# Nanobody design against a GCN5-related N-acetyltransferase

Target, a GCN5-related N-acetyltransferase from Desulfocurvibacter africanus: MSAKVACVSTGFSHPHAKALSEPSDSLAARHDLPVDSSASRCLIRSARPEDAEALQAVHTAAVSAVPAHIYPPEILNAWRDSISSLRMSSYMADPGLLFLVARHNGAAVGFGCLEGRLIRAVYVHPGHCRQGFGQALLQALEKTARKNGFKCVFLRASLNAAPFYVRNGYTDLGPGEFDLCADLSMPCRRMAKAV

Starting nanobody, numbered sequentially: DVQLVESGGGLVQAGGSLRLSCAASGFTFSSYIMYWGRQAPGKGREWVSGIGPDGSFPAYASSVKGRFTISRDNAKNTLYLQMNNLKPEDTALYYCARPKSPSPFSGLDYWGQGTQVTVSS

Backbone model:
Amino acid sequence: MSAKVACVSTGFSHPHAKALSEPSDSLAARHDLPVDSSASRCLIRSARPEDAEALQAVHTAAVSAVPAHIYPPEILNAWRDSISSLRMSSYMADPGLLFLVARHNGAAVGFGCLEGRLIRAVYVHPGHCRQGFGQALLQALEKTARKNGFKCVFLRASLNAAPFYVRNGYTDLGPGEFDLCADLSMPCRRMAKAV
Amino acid sequence: DVQLVESGGGLVQAGGSLRLSCAASGFTFSSYIMYWGRQAPGKGREWVSGIGPDGSFPAYASSVKGRFTISRDNAKNTLYLQMNNLKPEDTALYYCARPKSPSPFSGLDYWGQGTQVTVSS
């Protein structure tokens, strides 16, 4: 019998902890936490409207790094264009949305978005993918959902991202679709995790 | 068809004021976040201000905070931008915009044609 959580996320994520077997070493500041030691070297904070252009750049870079065989070019192009920094600046003021930015060495290297219990985004710049930033963003979003009283979180994972979420304890609930524009959808996996 | 029509631009002296309007049609205006952007000559588009569907959470770029006020009248399907204490660097084509869907991560935005604001020193 399954302890599965039935859900559909309206969000979209591009994880890039590609094949990281371990985040950077736990020697960071000799703190002995069992968590990702790479995360102790990045700053995760609420995004501000002024971050929107950097976040769009992260998204564009991340989608551009998706292997060409996973989605047709029509889908990849629409996905690359699905985020607007101008629109994002307004949504960062919406109290129903949480945007987090991960910063490393003064630069935005990833971001995430949570709406209630829906994880709407987790993106990491492909140049920083072996450093645990995706996991750190995901954990921060999960912690916030739990702190706000939710027992589970939901998301729609791109096909390339589904293994990342499985490694992070998500249950695959089956196929789904994410609308990119009026007549174009991208295949995804609906996923959930108890928090 | 979604239409956004801006008006209220013009030539004004530094320190002056203008009120921009954006008349919206072809969609349920009260369901959407709306925002103002601007584009100065030779520059990229810049976010200026945004406002939630019910008029809540108005937000401003740091360059205009304290001088500009965004508002909306959902009964008239109209978005407004009151611009006070205008500076020459506020000179730009101003346009209103609506996200393609209520979701922050889906689709392209709709924009109006824009209205020109020129601030002389």
């Amino acid at each position: 019998m399954s302890a599965k959580v039935a859900c559909v996320s309206t969000g979209f994520s591009h994880p890039h902890a590609k094949a990281l077997s371990e985040p950077s070493d736990s020697l960071a500041a000799r703190h002995d936490l069992p968590v990702d030691s790479s995360a102790s070297r990045c700053l995760i904070r609420s995004a501000r409207p002024e971050d929107a252009e950097a976040l769009q750049a992260v998204h564009t870079a991340a989608v551009s790094a998706v292997p060409a065989h996973i989605y047709p070019p029509e889908i990849l192009n629409a996905w690359r264009d699905s985020i607007s920094s101008l629109r994002m600046s307004s949504y960062m003021a919406d109290p129903g949305l949480l945007f987090l930015v991960a910063r490393h060495n003064g630069a935005a290297v990833g971001f995430g978005c949570l709406e209630g219990r829906l994880i709407r985004a987790v993106y990491v710049h492909p140049g920083h993918c072996r450093q645990g930033f995706g996991q750190a963003l995901l954990q921060a979003l999960e912690k916030t959902a739990r702190k706000n009283g939710f027992k589970c979180v939901f998301l729609r994972a791109s096909l390339n991202a589904a293994p990342f979420y499985v490694r992070n304890g998500y249950t695959d609930l089956g196929p789904g679709e994410f609308d990119l524009c009026a007549d174009l959808s991208m295949p995804c996996r609906r996923m959930a995790k108890a928090v | 068809d979604v239409q956004l029509v801006e008006s209220g631009g013009g030539l004004v002296q530094a320190g002056g004021s203008l009120r921009l309007s954006c008349a919206a049609s072809g969609f349920t205006f009260s369901s959407y976040i709306m925002y103002w952007g601007r584009q100065a000559p030779g520059k990229g588009r810049e976010w200026v201000s945004g406002i939630g569907p019910d008029g809540s959470f108005p937000a401003y770029a740091s360059s205009v905070k304290g001088r500009f006020t965004i508002s909306r009248d959902n009964a008239k399907n109209t978005l407004y931008l009151q611009m006070n204490n205008l500076k020459p660097e506020d000179t730009a084509l101003y346009y209103c915009a609506r996200p393609k869907s209520p979701s922050p991560f889906s689709g392209l935005d709709y924009w109006g044609q824009g209205t020109q604001v020129t601030v002389s020193s």

All structures and binding effects described here are computed predictions, not measurements.

## p.Phe57Tyr

What does adding a hydroxyl to the binder's CDR2 residue Phe57 do?

Result: The mutant is predicted to bind more tightly and becomes the baseline. The ring still rests against target Ala93, Asp94 and Pro95, and a new hydrogen bond to Asp94 may explain the gain.

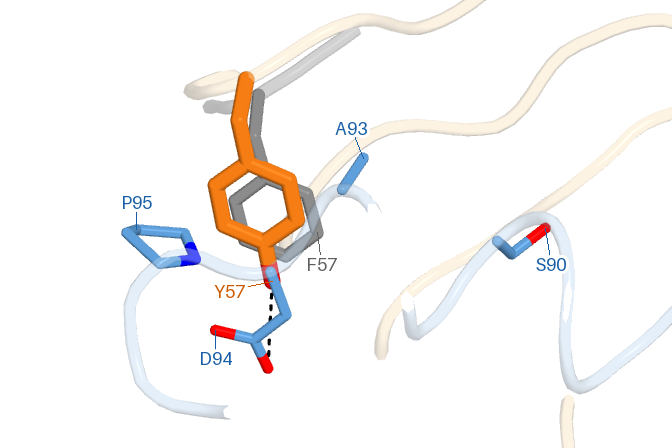
The p.Phe57Tyr change, old side chain gray and new orange, with target Ser90, Ala93, Asp94 and Pro95 in blue. These views use one predicted model apiece and draw its polar contacts as dashes; the text goes by what most predictions agree on, which may be fewer bonds.

## p.Tyr57Gly

What if the new tyrosine becomes glycine?

Result: Predicted binding is far weaker, with no reliable placement on the target. Glycine has no side chain to cover target Ala93, Asp94 and Pro95, a likely cause. Tyr57 stays.

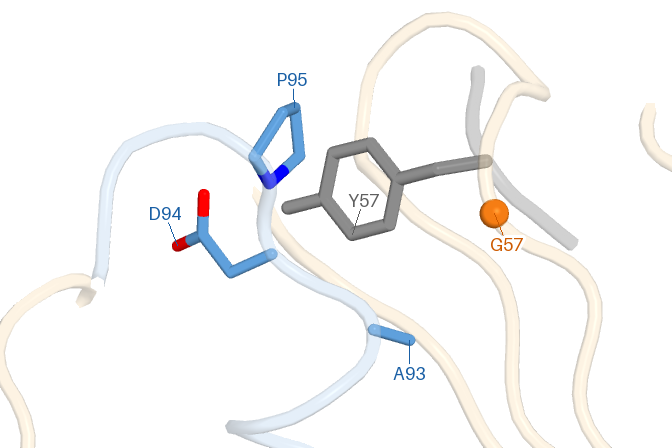
The p.Tyr57Gly change beside target Ala93, Asp94 and Pro95.

## p.Pro104Gly

How does glycine fare in place of the binder's CDR3 Pro104?

Result: This mutant is predicted to bind much more weakly, and its position is uncertain. Pro104, which is kept, touches target Tyr91 and Leu97 while its backbone hydrogen-bonds to Arg87. Glycine probably sacrifices both packing and loop stiffness.

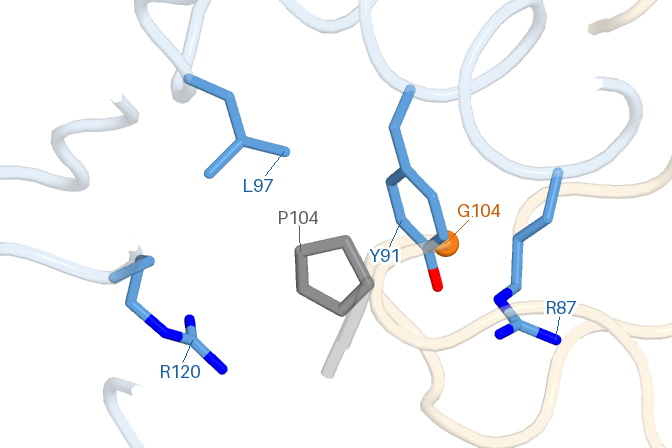
The p.Pro104Gly change overlaid on the baseline, with target Arg87, Tyr91 and Leu97.

## p.Ser103Asp

What follows from a negative charge at CDR3 position 103?

Result: Predicted binding is about the same, so the baseline keeps serine. A hydrogen bond to target Arg120 becomes a salt bridge, and aspartate also hydrogen-bonds to the backbone of target Phe12. The cost of stripping water from the charge may offset these contacts.

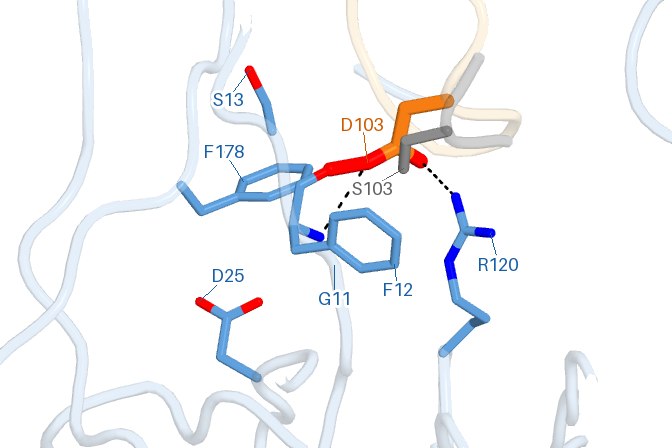
The p.Ser103Asp change near target Phe12, Arg120 and Phe178.

## p.Ser106Asn

Does swapping CDR3 Ser106 for a larger amide matter?

Result: The mutant is expected to bind about as tightly and is not adopted. Serine only grazes the target, whereas asparagine lies against target Phe178 and hydrogen-bonds to the Asp179 backbone. Binder Pro104 also reaches target Phe99, yet these extra contacts bring no evident benefit.

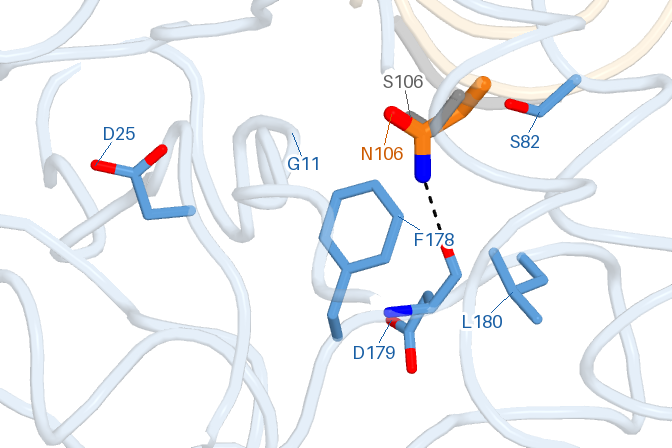
The p.Ser106Asn change near target Phe178, Asp179 and Leu180.

## p.Asp109Tyr

What happens when an aromatic ring replaces CDR3 Asp109?

Result: Much weaker binding is predicted, and no dependable complex emerges. Aspartate sits against target Arg87 and forms a salt bridge with it. Neutral, bulky tyrosine cannot pair charges, which plausibly explains the loss. Asp109 remains.

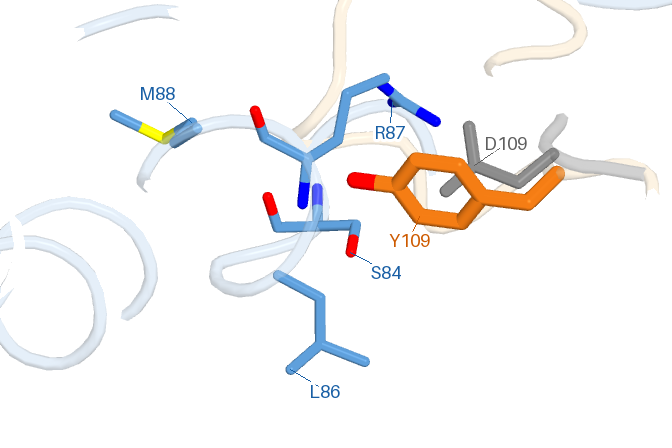
The p.Asp109Tyr change overlaid on the baseline, with target Leu86 and Arg87.

## p.Leu108Ile

How does the isomer isoleucine compare with CDR3 Leu108?

Result: The mutant is predicted to bind far more weakly and cannot be placed with confidence. Leucine only brushes target Arg87, so contacts do not explain this. Branching next to the backbone may disturb the loop. The baseline stands.

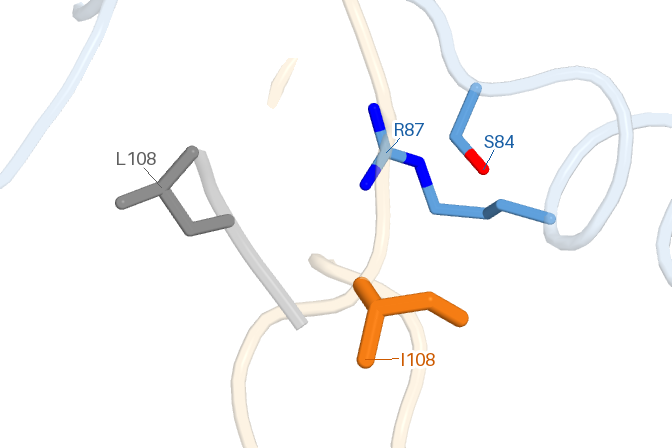
The p.Leu108Ile change overlaid on the baseline, with target Ser84 and Arg87.

## p.Leu108Val

What about the smaller valine at that position?

Result: Again predicted binding is far weaker, the pose is unresolved and the change is dropped. Valine shares isoleucine's beta branch, which suggests an effect on loop shape more than on the faint contact with target Arg87.

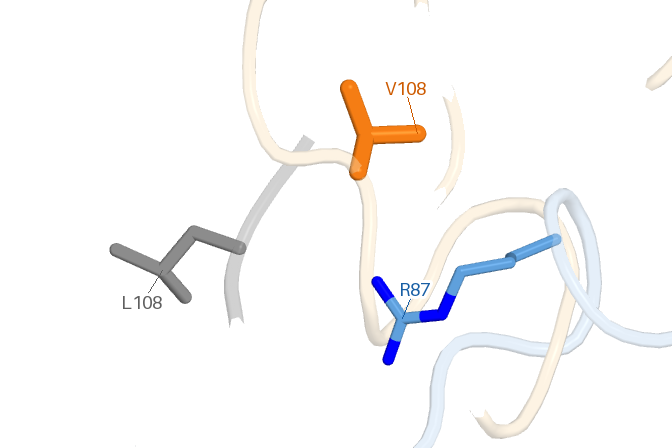
The p.Leu108Val change overlaid on the baseline, with target Arg87.

## p.Ile33Trp

What does tryptophan do in place of the binder's CDR1 Ile33?

Result: The nanobody is predicted to bind much more weakly, with no convincing fit. Ile33 nestles against target Tyr91, where a large indole may lack room. Isoleucine is retained.

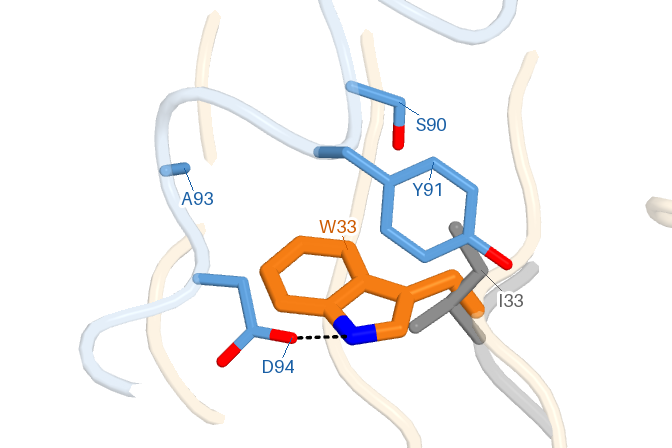
The p.Ile33Trp change near target Ser90, Tyr91 and Asp94.

## p.Pro99Leu

How does the binder respond when CDR3 Pro99 becomes leucine?

Result: Predicted affinity falls steeply, leaving no trustworthy pose. Pro99 lies against target Arg87 and Tyr91, and leucine may crowd them or loosen the base of the loop. Proline stays.

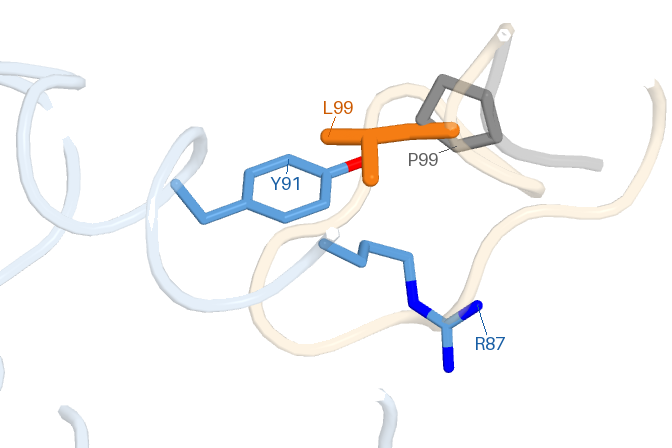
The p.Pro99Leu change overlaid on the baseline, with target Arg87 and Tyr91.

## p.Tyr57Val

Back in CDR2, what if valine replaces Tyr57?

Result: This mutant is predicted to bind far more weakly, without a settled orientation, and is discarded. Together with the glycine mutant, it suggests that target Ala93, Asp94 and Pro95 call for a broad ring.

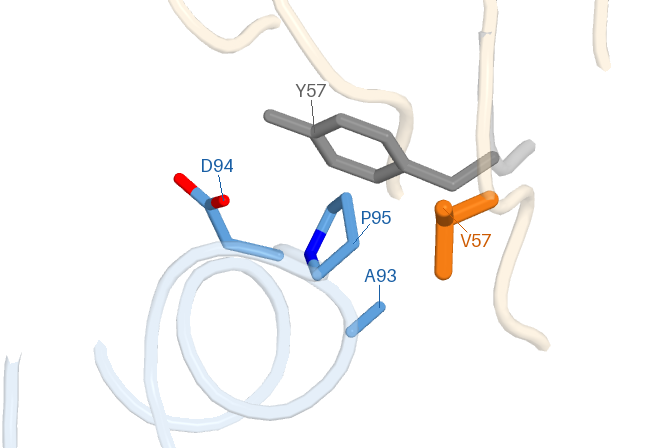
The p.Tyr57Val change beside target Ala93, Asp94 and Pro95.

## p.Tyr35Gln

What comes of exchanging CDR1 Tyr35 for glutamine?

Result: A large loss of binding is predicted, and the complex is poorly defined. The tyrosine spans Leu86, Arg87 and Ser90 on a target helix, a surface that a flexible amide probably covers less well. Tyr35 is kept.

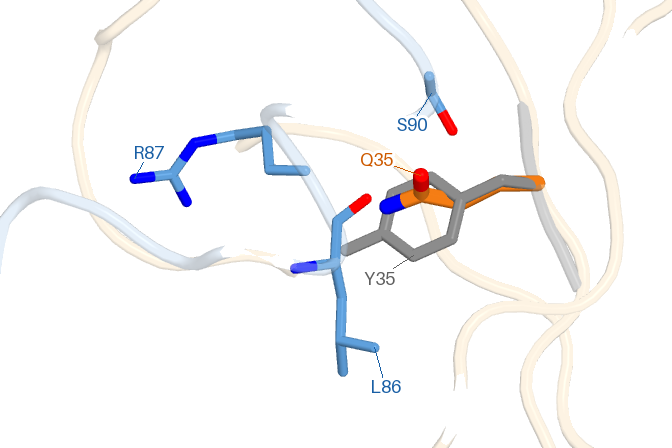
The p.Tyr35Gln change overlaid on the baseline, with target Leu86, Arg87 and Ser90.

## p.Ile33Asn

How does polar asparagine fare at CDR1 position 33?

Result: The mutant is predicted to bind much more weakly and has no reliable pose, so Ile33 remains. Given the tryptophan result too, target Tyr91 seems to favor a partner both hydrophobic and moderate in size.

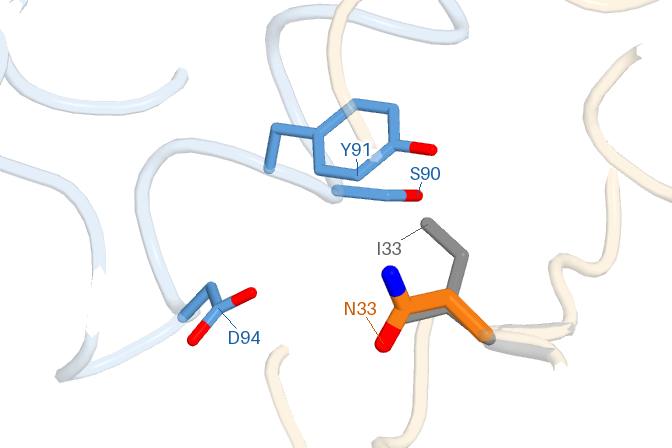
The p.Ile33Asn change overlaid on the baseline, with target Ser90, Tyr91 and Asp94.

## p.Pro102Lys and p.Ser103Asp

What happens when CDR3 takes lysine at 102 and aspartate at 103 together?

Result: The double mutant is predicted to bind more tightly, and both changes enter the baseline. Position 102 keeps its backbone hydrogen bond to target Tyr91, while 103 trades a hydrogen bond for a salt bridge with target Arg120. Asp103 alone makes little difference, so lysine appears to matter, by itself or in combination. The contacts do not show how.

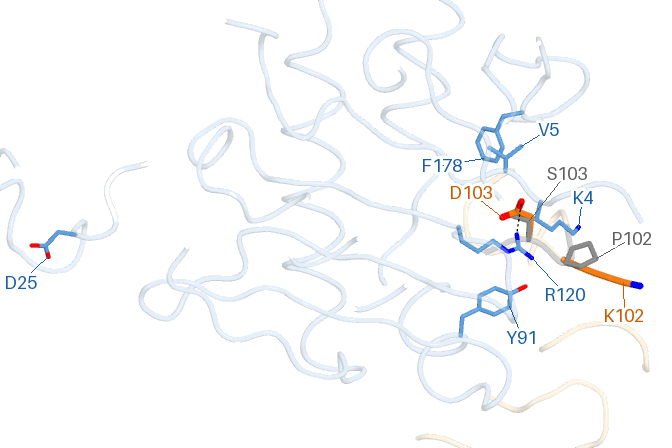
The p.Pro102Lys and p.Ser103Asp changes with target Asp25, Tyr91, Arg120 and Phe178.

## p.Phe105Val and p.Asp109Gln

What about pairing valine at 105 with glutamine at 109 in CDR3?

Result: Far weaker binding is predicted, with no credible placement, and neither change is kept. Phe105 fits among target Ile83, Phe99, Phe111, Cys113, Arg120 and Ala121, while Asp109 pairs with target Arg87. Losing the ring, the charge or both could be responsible.

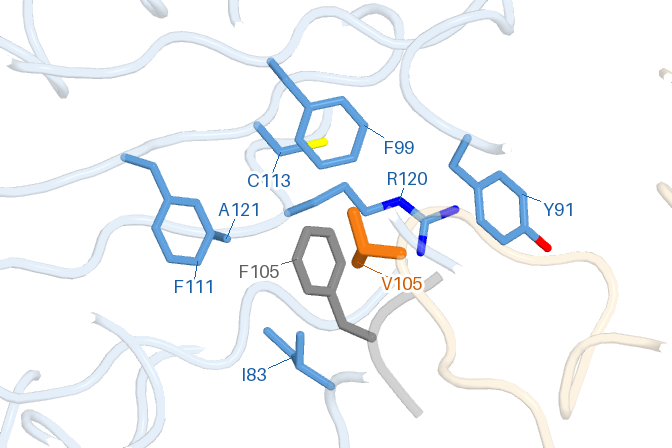
The p.Phe105Val change overlaid on the baseline, with target Ile83, Phe99, Phe111 and Cys113.

## p.Leu108Asp

What does an acidic side chain do at CDR3 position 108?

Result: The nanobody is predicted to bind more tightly, and Asp108 joins the baseline. Leucine only skims target Asp81 and Arg87, whereas the Asp108 backbone hydrogen-bonds to Arg87. Binder Pro104 loses its own backbone bond to that arginine, and binder Asp103 gains contact with target Phe178. Aspartate, which like leucine lacks a beta branch, may let the loop settle more favorably.

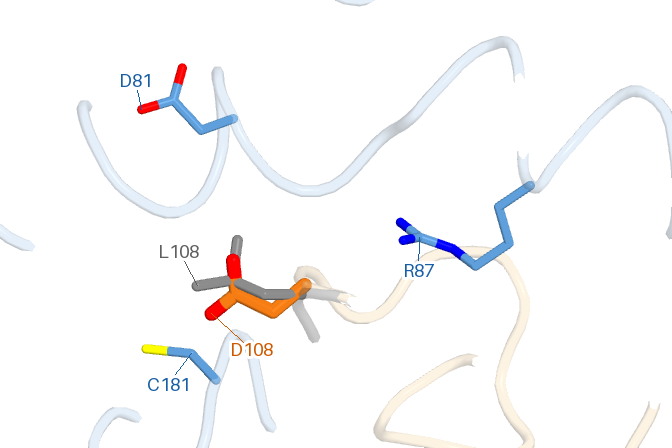
The p.Leu108Asp change near target Asp81, Arg87 and Cys181.

## p.Pro104Gln

On this baseline, how does glutamine compare with CDR3 Pro104?

Result: Predicted binding weakens greatly and the pose is undetermined, so proline stays against target Tyr91. Neither glycine nor this longer side chain substitutes for it, suggesting that its rigid ring matters.

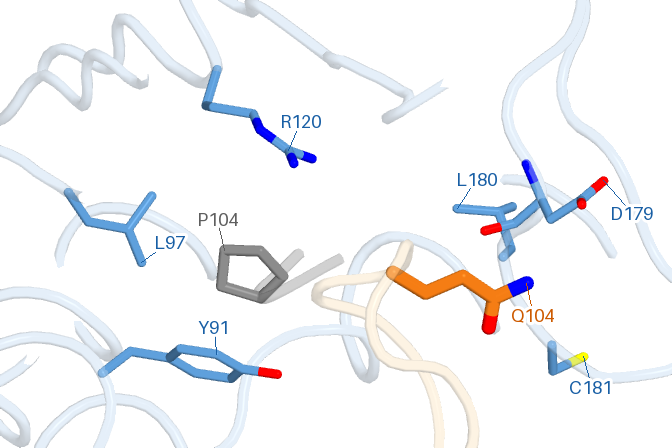
The p.Pro104Gln change overlaid on the baseline, with target Tyr91, Leu97 and Arg120.

## p.Phe105Leu

What if CDR3 Phe105 becomes the aliphatic leucine?

Result: The mutant is predicted to bind more weakly, and Phe105 is retained. Leucine occupies the same pocket but loses contact with target Phe111 and the backbone hydrogen bond to target Ser82. Binder Ser106 and Gly107 also lose their bonds to the backbones of target Asp179 and Leu180. The full ring therefore seems to position the neighboring loop.

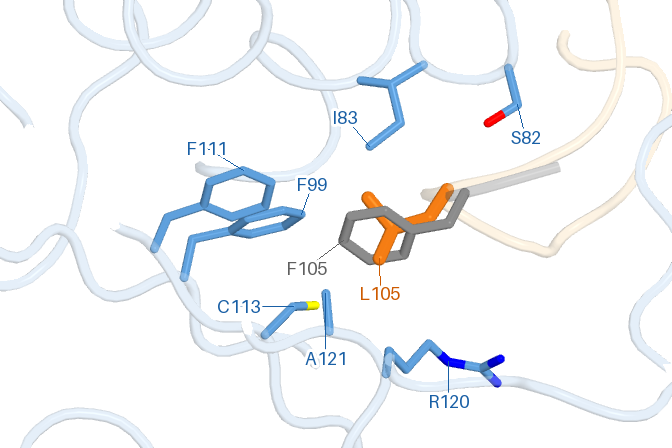
The p.Phe105Leu change among target Ser82, Ile83, Phe99, Phe111 and Cys113.

## The final design and what the target favors

The best design carries p.Phe57Tyr, p.Pro102Lys, p.Ser103Asp and p.Leu108Asp. It is predicted to bind far more tightly than the starting nanobody, with moderate confidence in the modelled interface.

Final sequence: DVQLVESGGGLVQAGGSLRLSCAASGFTFSSYIMYWGRQAPGKGREWVSGIGPDGSYPAYASSVKGRFTISRDNAKNTLYLQMNNLKPEDTALYYCARPKSKDPFSGDDYWGQGTQVTVSS

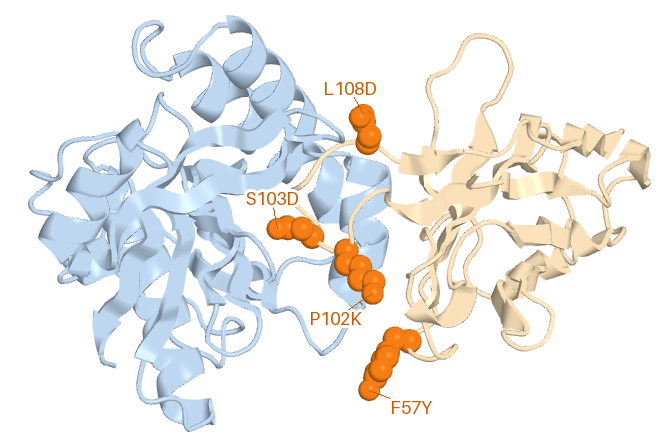
The final complex, target pale blue and binder pale orange, with changed side chains as orange spheres.

In CDR3, the predictions favor aromatic Phe105 in the largely hydrophobic pocket around target Phe99 and Phe111, with binder Ser106 and Gly107 bonding to the backbone of a target strand. They also favor acidic partners for the target's arginines: Asp109 for Arg87 and, alongside binder Lys102, Asp103 for Arg120. Binder Asp108 reaches Arg87 through its backbone.

Along the target's largely helical stretch from Leu86 to Pro95, the preferred binder residues are tyrosines at 35 and 57, a medium-sized hydrophobe at 33, and prolines at 99 and 104. Framework Trp47 and Trp111 also touch this surface but are untested.

The predictions argue against shrinking the binder's rings at 35, 57 or 105, replacing Pro99 or Pro104, putting bulky or polar residues at 33, adding a beta branch at 108, or giving up the charge at 109.